# Reading a minibinder interface on a pyridoxamine 5'-phosphate oxidase domain protein

The target is a gammaproteobacterial protein containing a pyridoxamine 5'-phosphate oxidase N-terminal domain. Its site spans strands, helices and a loop, mixing hydrophobic and charged side chains.

Target sequence: MIKITGEQDEYLRNHKWAALATGRKDGSPQLSQIAYAWNGNDFAISVKSYTAKWRNALRQPKVALLIHEDRRQLVIYGTVRCIDSDPARAELTRRVHEAFFDDLKIEINDEFVSLLERDKRTIFLITPYKVLDEGFKVVQE

Starting binder, 67 residues: RKIKKIFELIDAAEHFPGFDPAIILYLIRQLARRILREADKNGDGDIARIVREIVKEAEEKFEGADQ

A model of the two together, with the target as the first chain:
């Protein structure tokens, strides 16, 4: 498990969007904008199972995230665990939406689970293995 | 405050293609049910009426929307 600095952790907690890069079968990149939830250890991202990013990560799970604001950015290289079954799917879907919408509390029940199944919702759980930053202030002390 | 959150959810569904209107509408309904329970406890009939109207409009706007 790599170490995330306090400033990097705060940056991740204070942002909601990232560019996600996955690898296509031929090696070319696929990019998409996504909402994420960071908990200090990993990223949760809600994904539909019929998308290219889902198929790409099932085949080859190494991905990258870019979180950019003005002159600051974090680049996260990570390994995806693809989750399409409950209770983990429902809990992580709640995590993404509660992180994005402040003060929202989501009840998990049979209606919610049925919605995820009908909507073909799945989860990427991304564990970082490398972090690069730019424009971050070096904290002395 | 909670009513402002409903408008934030509506805005997200209209402006970000990565969010699914079906999940957003579910969240709007769940939040509205909480607000309506609280309004019933407090006797806030005006709030209850406004929330029901907002939910109905969101349902008309987003129900059956293609993605």
């Amino acid at each position: 498990m790599i170490k995330i600095t306090g400033e990097q952790d705060e940056y991740l907690r204070n942002h909601k969007w990232a560019a996600l890069a996955t690898g296509r079968k031929d090696g070319s990149p696929q990019l998409s904008q996504i909402a994420y939830a960071w908990n200090g250890n990993d990223f949760a991202i809600s994904v539909k199972s019929y998308t290219a990013k889902w198929r790409n990560a099932l085949r080859q799970p190494k991905v990258a995230l870019l979180i950019h604001e003005d002159r600051r950015q974090l680049v996260i290289y990570g390994t995806v665990r693809c989750i399409d079954s409950d209770p983990a799917r429902a809990e992580l879907t709640r995590r993404v939406h509660e992180a994005f919408f402040d003060d929202l509390k989501i009840e998990i029940n049979d209606e919610f689970v049925s919605l995820l199944e009908r909507d073909k919702r799945t989860i990427f759980l991304i564990t970082p293995y490398k972090v690069l930053d730019e424009g971050f202030k070096v904290v002395q002390e | 405050r909670k009513i402002k959150k409903i408008f934030e959810l509506i805005d997200a569904a209209e402006h970000f293609p990565g969010f699914d209107p079906a999940i957003i509408l579910y969240l709007i309904r769940q939040l509205a049910r909480r607000i309506l329970r609280e309004a019933d406890k407090n006797g806030d009939g005006d709030i209850a009426r406004i929330v029901r109207e907002i939910v109905k409009e969101a349902e008309e706007k987003f129900e059956g929307a293609d993605q």

All structures and binding outcomes here are computer predictions, not measurements. Each round alters the parent sequence, meaning the best binder so far, and its replacements carry forward only where stated.

## Round 1: Lys5Glu/Gln30Tyr

Q: Binder Lys5, in helix 1, hydrogen-bonds to the backbone of target Asp102. Gln30, in helix 2, rests on target Ile106 and Glu107, bonding to the latter's backbone. What does replacing both do?

A: The pair is predicted to be harmful, and no reliable complex emerges. Glutamate cannot donate lysine's hydrogen bond, but either replacement could be responsible.

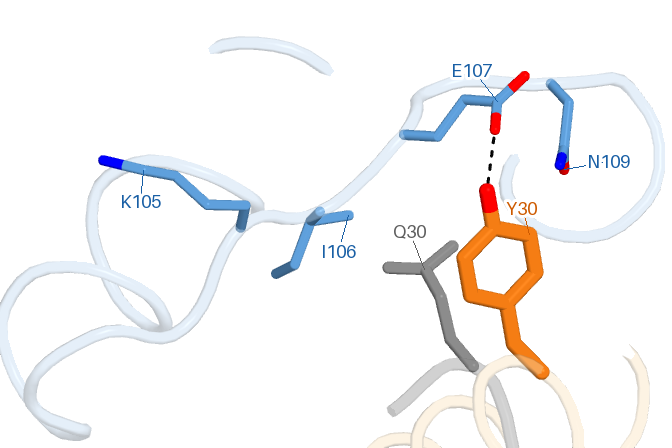
Gln30Tyr beside target Ile106 and Glu107, with the old side chain gray, the new one orange and target residues blue. Dashes in these pictures mark polar contacts in a single prediction; only those that persist from model to model count as bonds in the text.

## Round 2: Phe16Tyr

Q: Phe16, in the binder's loop, lies against target Trp17 and Gln33. Does adding a hydroxyl matter?

A: It is predicted to be harmless. Tyrosine loses Gln33 but keeps Trp17, suggesting that either ring serves.

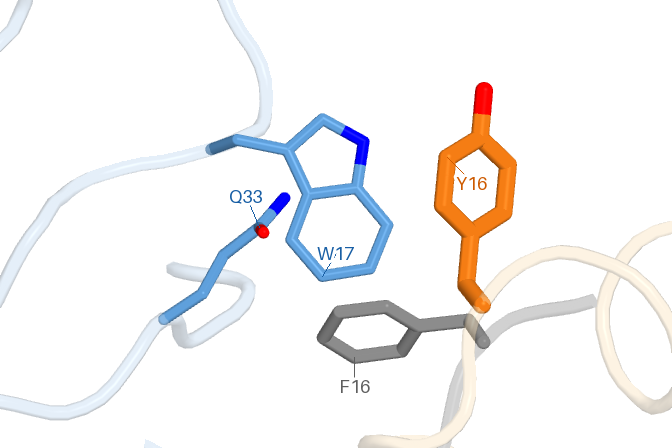
Phe16Tyr with target Trp17 and Gln33.

## Round 3: Ala22Ile/Ile24Met

Q: In binder helix 2, Ala22 grazes target Leu115 and Asp119, while Ile24 meets target Phe101. How do these hydrophobic replacements fare?

A: Predicted affinity hardly moves. Ile22 remains peripheral and Met24 keeps Phe101, although binder Arg33 loses its salt bridge to target Glu111.

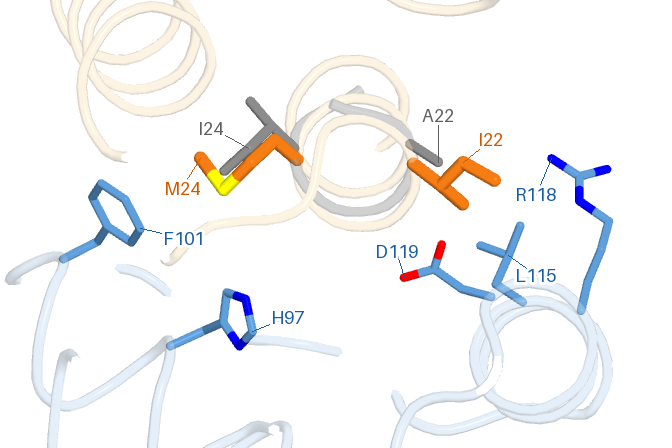
Ala22Ile/Ile24Met near target Phe101, Leu115 and Asp119.

## Round 4: Ala12Ile/Leu27Arg

Q: Binder Ala12 touches target Phe101, and Leu27 nestles among target His97, Phe101, Leu104 and Ile106. What follows from enlarging both?

A: The variant is expected to be a weaker binder, with no dependable placement. Burying arginine's charge may be costly, or isoleucine may crowd Phe101.

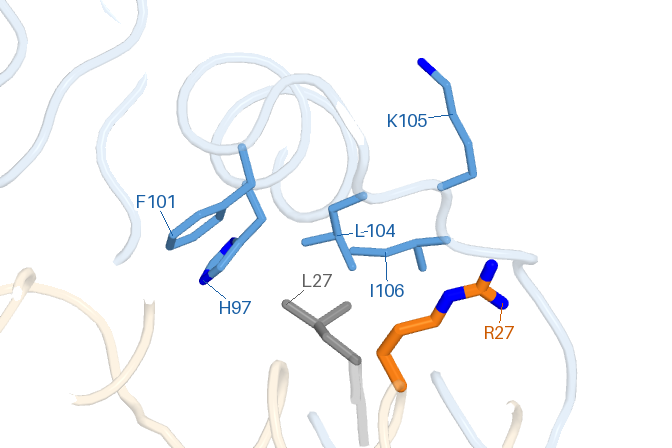
Leu27Arg among target His97, Phe101, Leu104 and Ile106.

## Round 5: Lys5Glu/Glu8Tyr/Phe19Tyr

Q: Binder Lys5 bonds to target Asp102, Glu8 skims target Phe101, and the loop's Phe19 contacts target Trp17, Ala35, His97, Phe100 and Phe101. What is the combined effect?

A: These replacements are expected to hurt, leaving the pose uncertain. A hydroxyl may suit Phe19's largely nonpolar pocket poorly, though Lys5Glu is again a suspect.

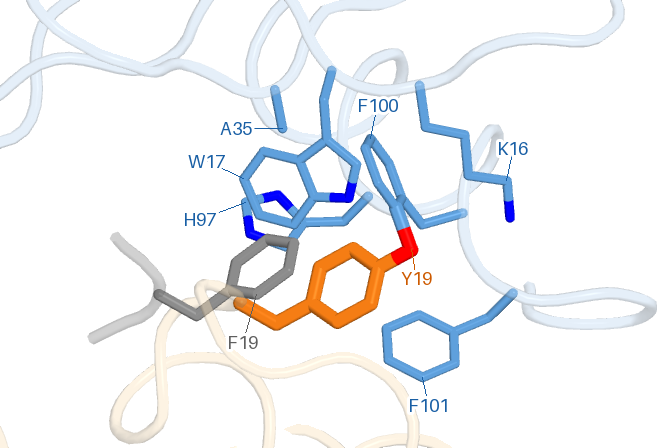
Phe19Tyr with target Trp17, His97, Phe100 and Phe101.

## Round 6: Gly18Glu

Q: Gly18, in the binder's loop, only brushes target Arg121. What happens with glutamate there?

A: Predicted affinity increases greatly, and this becomes the parent sequence. Glu18 lies against target Trp17, and the backbones of binder Pro17 and Glu18 hydrogen-bond to Arg121. No new salt bridge appears, so the gain may come from packing and a steadier loop.

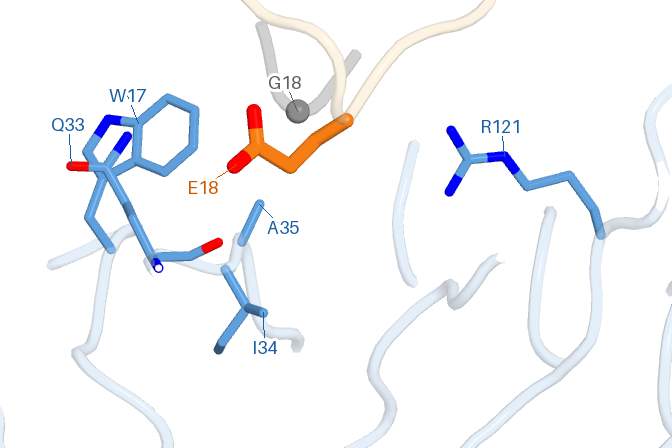
Gly18Glu with target Trp17 and Arg121.

## Round 7: Tyr26Ala/Asp66Ala

Q: Binder Tyr26 covers target Glu111, Phe112 and Leu115 and hydrogen-bonds to Asn109 and the Glu107 backbone. Asp66, in helix 3, grazes target Arg118. What do two alanines do?

A: The variant is predicted to bind more tightly, and both are kept. Ala26 makes little contact, but Ala66's backbone bonds to Arg118, while binder Leu9 and Leu27 reach target Leu104 and Phe112, respectively. Removing bulk may let the helices settle, though neither replacement is tested alone.

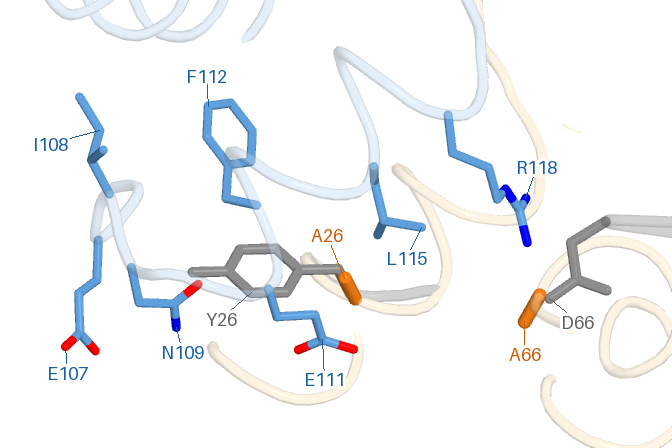
Tyr26Ala/Asp66Ala with target Glu111, Phe112, Leu115 and Arg118.

## Round 8: Lys2Arg/Ala26Leu

Q: Binder Lys2 has no lasting partner, and Ala26 skims target Glu111 and Leu115. Do larger side chains change anything?

A: The pair is predicted to be neutral. Arg2 stays unengaged, while Leu26 packs against target Glu111, Phe112 and Leu115. Filling this space apparently adds little.

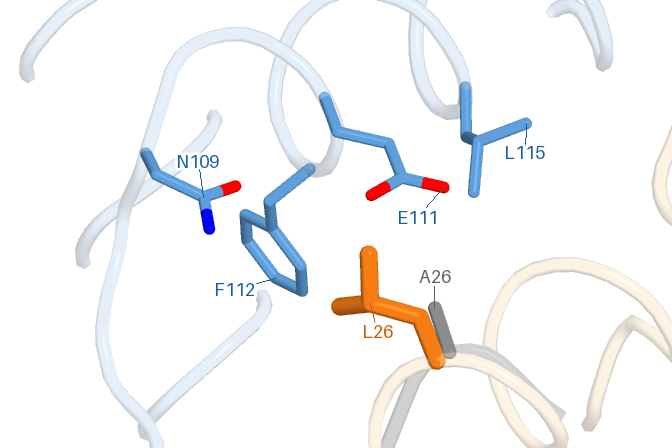
Ala26Leu against target Glu111, Phe112 and Leu115.

## Round 9: Leu9Thr/Leu27Ile/Ala65Gln

Q: Binder Leu9 contacts target Phe101 and Leu104, Leu27 contacts target His97, Ile106 and Phe112, and Ala65's backbone bonds to target Arg118. How does this trio fare?

A: A much weaker binder is expected, and its position is unresolved. Threonine and isoleucine branch near the backbone, which could disturb helical packing, but the cause is not isolated.

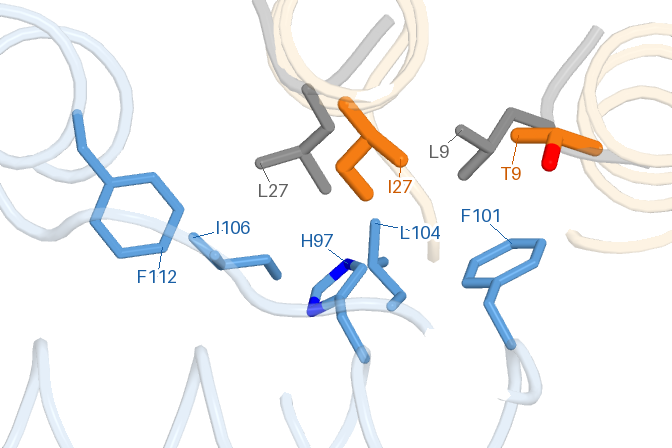
Leu9Thr/Leu27Ile near target His97, Phe101, Leu104 and Ile106.

## Round 10: Phe19Trp/Arg34Met

Q: Binder Phe19 sits against target His97, Phe100 and Phe101, and Arg34 bonds to the backbone of target Lys105. What do tryptophan and methionine bring?

A: Predicted affinity decreases sharply. Trp19 additionally reaches target Ala35 and Val96, but Met34 disengages and binder Pro17 loses its bond to target Arg121. The larger ring may displace the loop, and the lost Lys105 bond may also count.

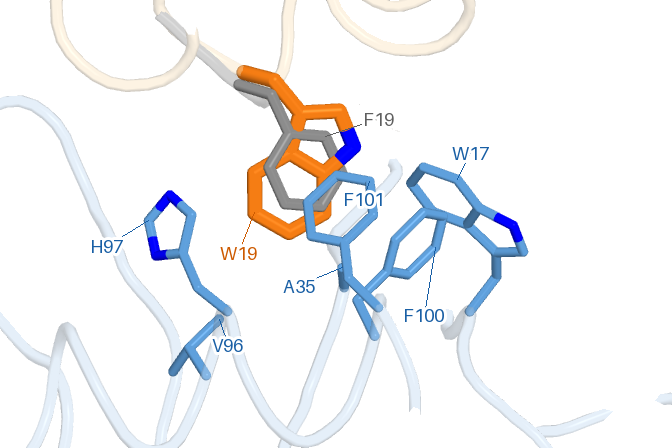
Phe19Trp with target Ala35, Val96, His97, Phe100 and Phe101.

## Round 11: Phe16Tyr/Asp20Phe

Q: Binder Phe16 touches target Trp17, and neighbouring loop residue Asp20 forms salt bridges with target Lys48 and Arg121. What results from this pair?

A: It is predicted to be very harmful. Tyr16 keeps Trp17, while Phe20 meets target Trp17, His97 and Phe100. Since Phe16Tyr was neutral earlier, losing the salt bridges is the likelier cause.

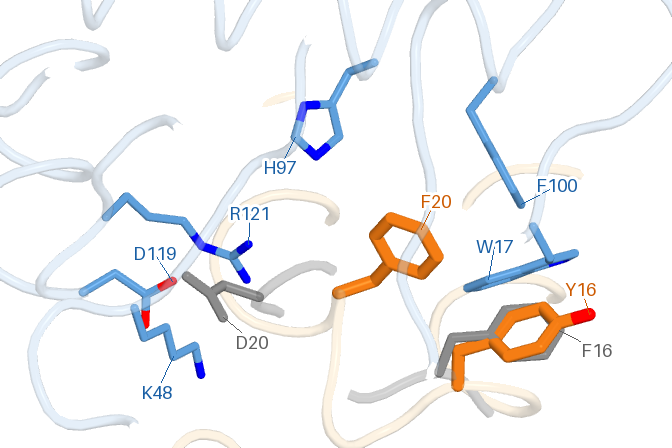
Phe16Tyr/Asp20Phe with target Trp17, Lys48, Phe100 and Arg121.

## Round 12: Lys5Met/Glu18Ala/Ile23Ala

Q: Binder Lys5 engages target Phe101 and Asp102, Glu18 engages target Trp17 and Arg121, and Ile23 rests on target Leu115. What is the outcome?

A: The variant is predicted to bind far more weakly, without a trustworthy pose. Lysine's hydrogen-bond donor and two packing side chains go together, so their costs cannot be separated.

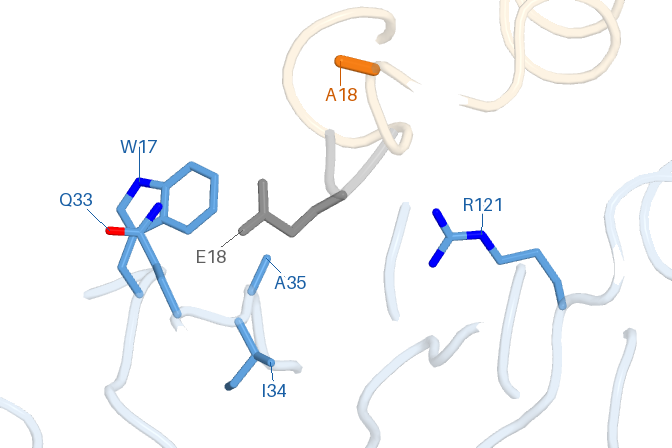
Glu18Ala laid onto the earlier design's pose, near target Trp17 and Arg121.

## Round 13: Leu9Met/Phe19Ile/Leu27Trp

Q: Binder Leu9, Phe19 and Leu27 together cover target His97, Phe100, Phe101, Leu104, Ile106 and Phe112. How do other hydrophobic shapes perform?

A: They are expected to hurt badly, and no convincing complex forms. Isoleucine may underfill position 19's pocket, or tryptophan may overfill position 27's.

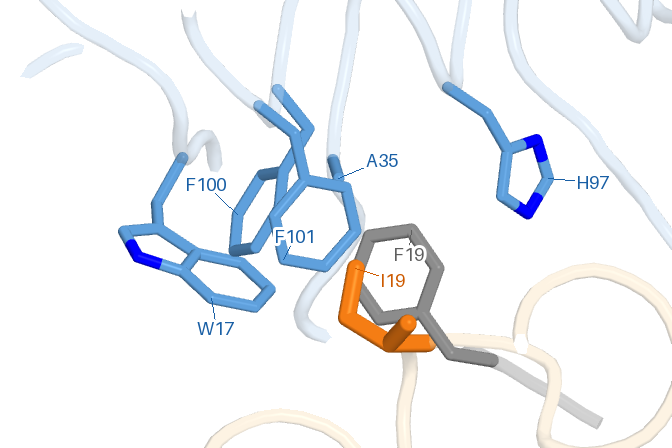
Phe19Ile with target His97, Phe100 and Phe101.

## Round 14: Arg1Met/Leu9Met/Ala65Phe

Q: Binder Arg1 has no steady contact, Leu9 touches target Phe101 and Leu104, and Ala65's backbone bonds to target Arg118. What does this combination do?

A: It is predicted to be helpful, and all three enter the parent sequence. Their contacts are unchanged, but binder Ile23 gains target Leu116 and binder Leu31 gains target Leu104. A snugger fit is plausible, though no single replacement can be credited.

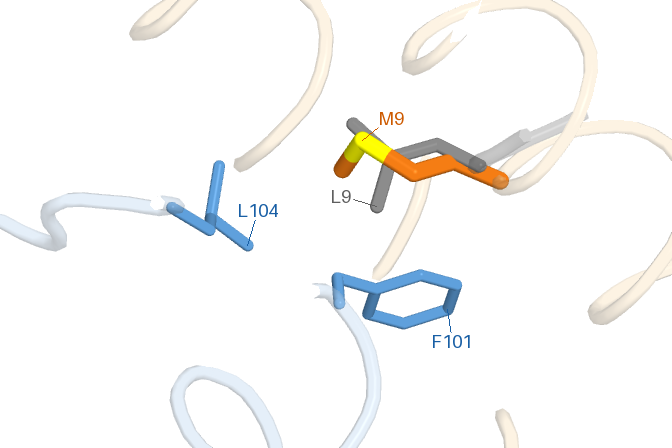
Leu9Met against target Phe101 and Leu104.

## Round 15: Glu8Gln

Q: Binder Glu8, in helix 1, just reaches target Phe101. Does its charge matter?

A: Predicted affinity is essentially unchanged. Gln8 is equally marginal, suggesting that the charge contributes little.

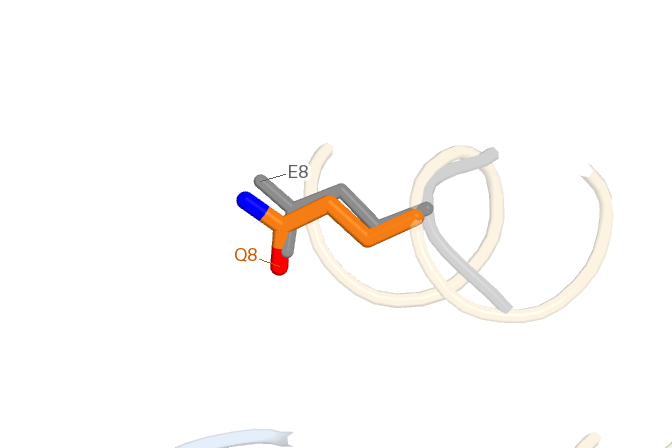
Glu8Gln, with no target residue close enough to draw.

## Round 16: Phe16Met/Gln30His/Ala66Trp

Q: Binder Phe16 contacts target Trp17, Gln30 bonds to the backbone of target Glu107, and Ala66's backbone bonds to target Arg118. What comes of replacing them?

A: Expect a far weaker binder, whose placement is unclear. Losing the ring at 16 or glutamine's hydrogen-bond geometry could explain it, as could tryptophan's bulk.

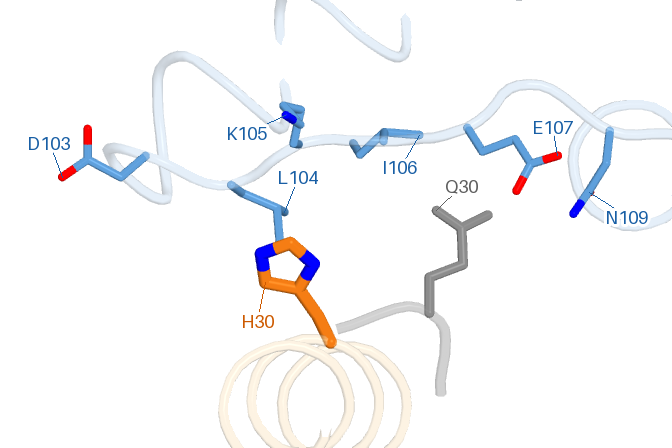
Gln30His laid onto the earlier design's pose, near target Ile106 and Glu107.

## Round 17: Phe19Ile/Ala22Arg

Q: Binder Phe19 meets target His97, Phe100 and Phe101, while Ala22 borders target Leu115, Arg118 and Asp119. How does this pair do?

A: Predicted affinity decreases steeply. Ile19 touches target Trp17 and Phe100 but loses His97 and Phe101. Arg22 forms a salt bridge with Asp119 yet approaches positively charged target Lys48. Poorer pocket filling and repulsion may both contribute.

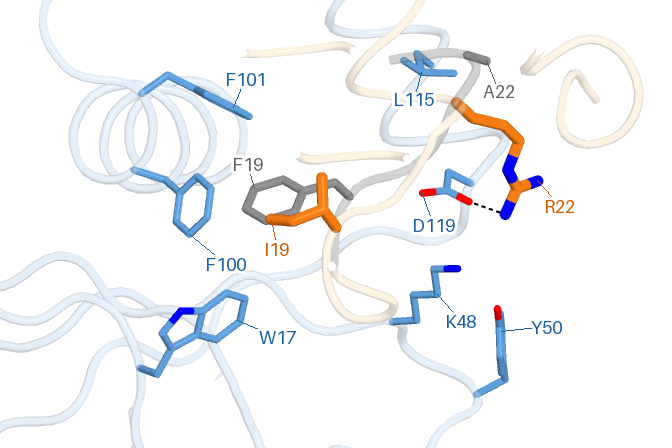
Phe19Ile/Ala22Arg with target Trp17, Lys48, Phe100 and Asp119.

## Round 18: Glu8Asp/Phe16Asp

Q: Binder Glu8 skims target Phe101, and Phe16 leans on target Trp17. What do two aspartates do?

A: The variant is predicted to bind much more weakly. Asp8 touches Phe101 and Asp16 still meets Trp17, but binder Lys5 and Ile23 lose some packing. A small carboxylate is probably a poor substitute for a ring beside tryptophan, though Glu8Asp may share the cost.

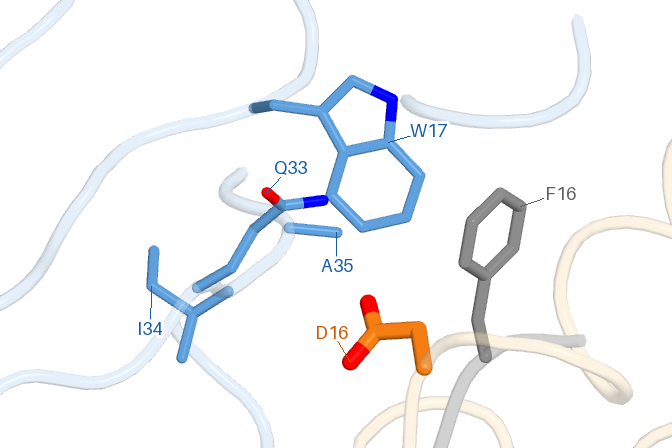
Phe16Asp beside target Trp17.

## Round 19: Lys5Val/Phe16Glu/Glu59Asn

Q: Binder Lys5 engages target Phe101 and Asp102, Phe16 contacts target Trp17, and Glu59, in helix 3, has no regular partner. What is the effect?

A: The set is predicted to be strongly harmful, and the model cannot place the binder reliably. Losing lysine's hydrogen bond or the aromatic ring would each fit earlier rounds.

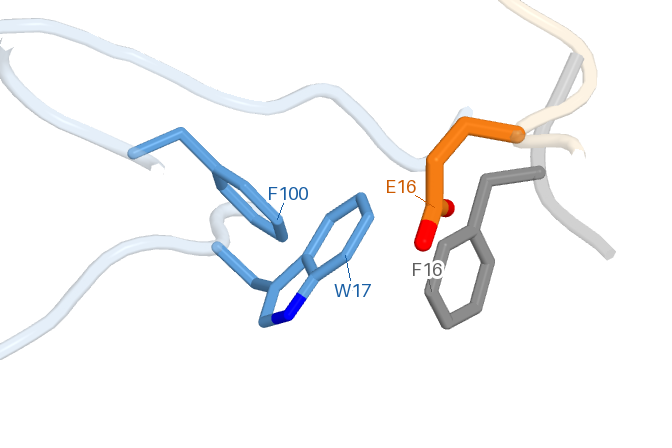
Phe16Glu laid onto the earlier design's pose, near target Trp17 and Phe100.

## The resulting design and what the target wants

The best design comes from round 14 and carries Arg1Met/Leu9Met/Gly18Glu/Tyr26Ala/Ala65Phe/Asp66Ala. It has a confidently modelled interface and is predicted to bind far more tightly than the start.

Final sequence: MKIKKIFEMIDAAEHFPEFDPAIILALIRQLARRILREADKNGDGDIARIVREIVKEAEEKFEGFAQ

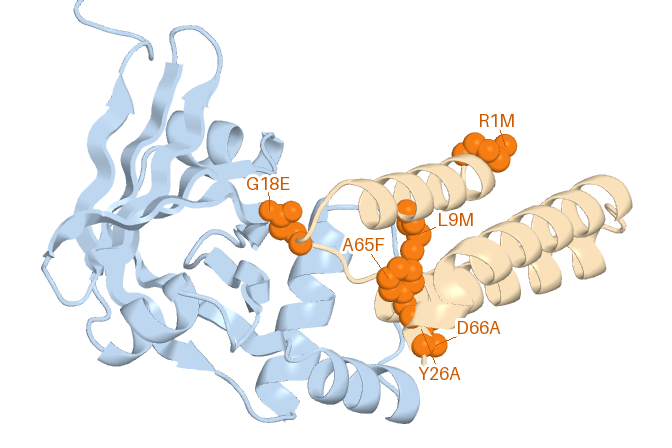
The final complex, with the target pale blue, the binder pale orange and the changed side chains as orange spheres.

The predictions favor hydrophobic cover for the target patch running from His97 to Leu116. The binder supplies Phe19 and Leu27, supported by leucine or methionine at 9, Ala12, Ile23, Ile24 and Leu31. Every variant altering 19 or 27 fares worse, although always with other replacements present.

In the binder's loop, the predictions favor an aromatic ring at 16 and glutamate at 18 against target Trp17, with Asp20 pairing with target Lys48 and Arg121. Gly18Glu is the one gain traced to a single replacement. Binder Lys5, Gln30 and Arg34 appear worth keeping as hydrogen-bond donors to the target's loop backbone, while position 26 can stay small.

The changes to avoid are those that put charge into the hydrophobic patch, reshape its closely fitted side chains or trade polar anchors for bulk. Extra contacts alone do not ensure higher predicted affinity.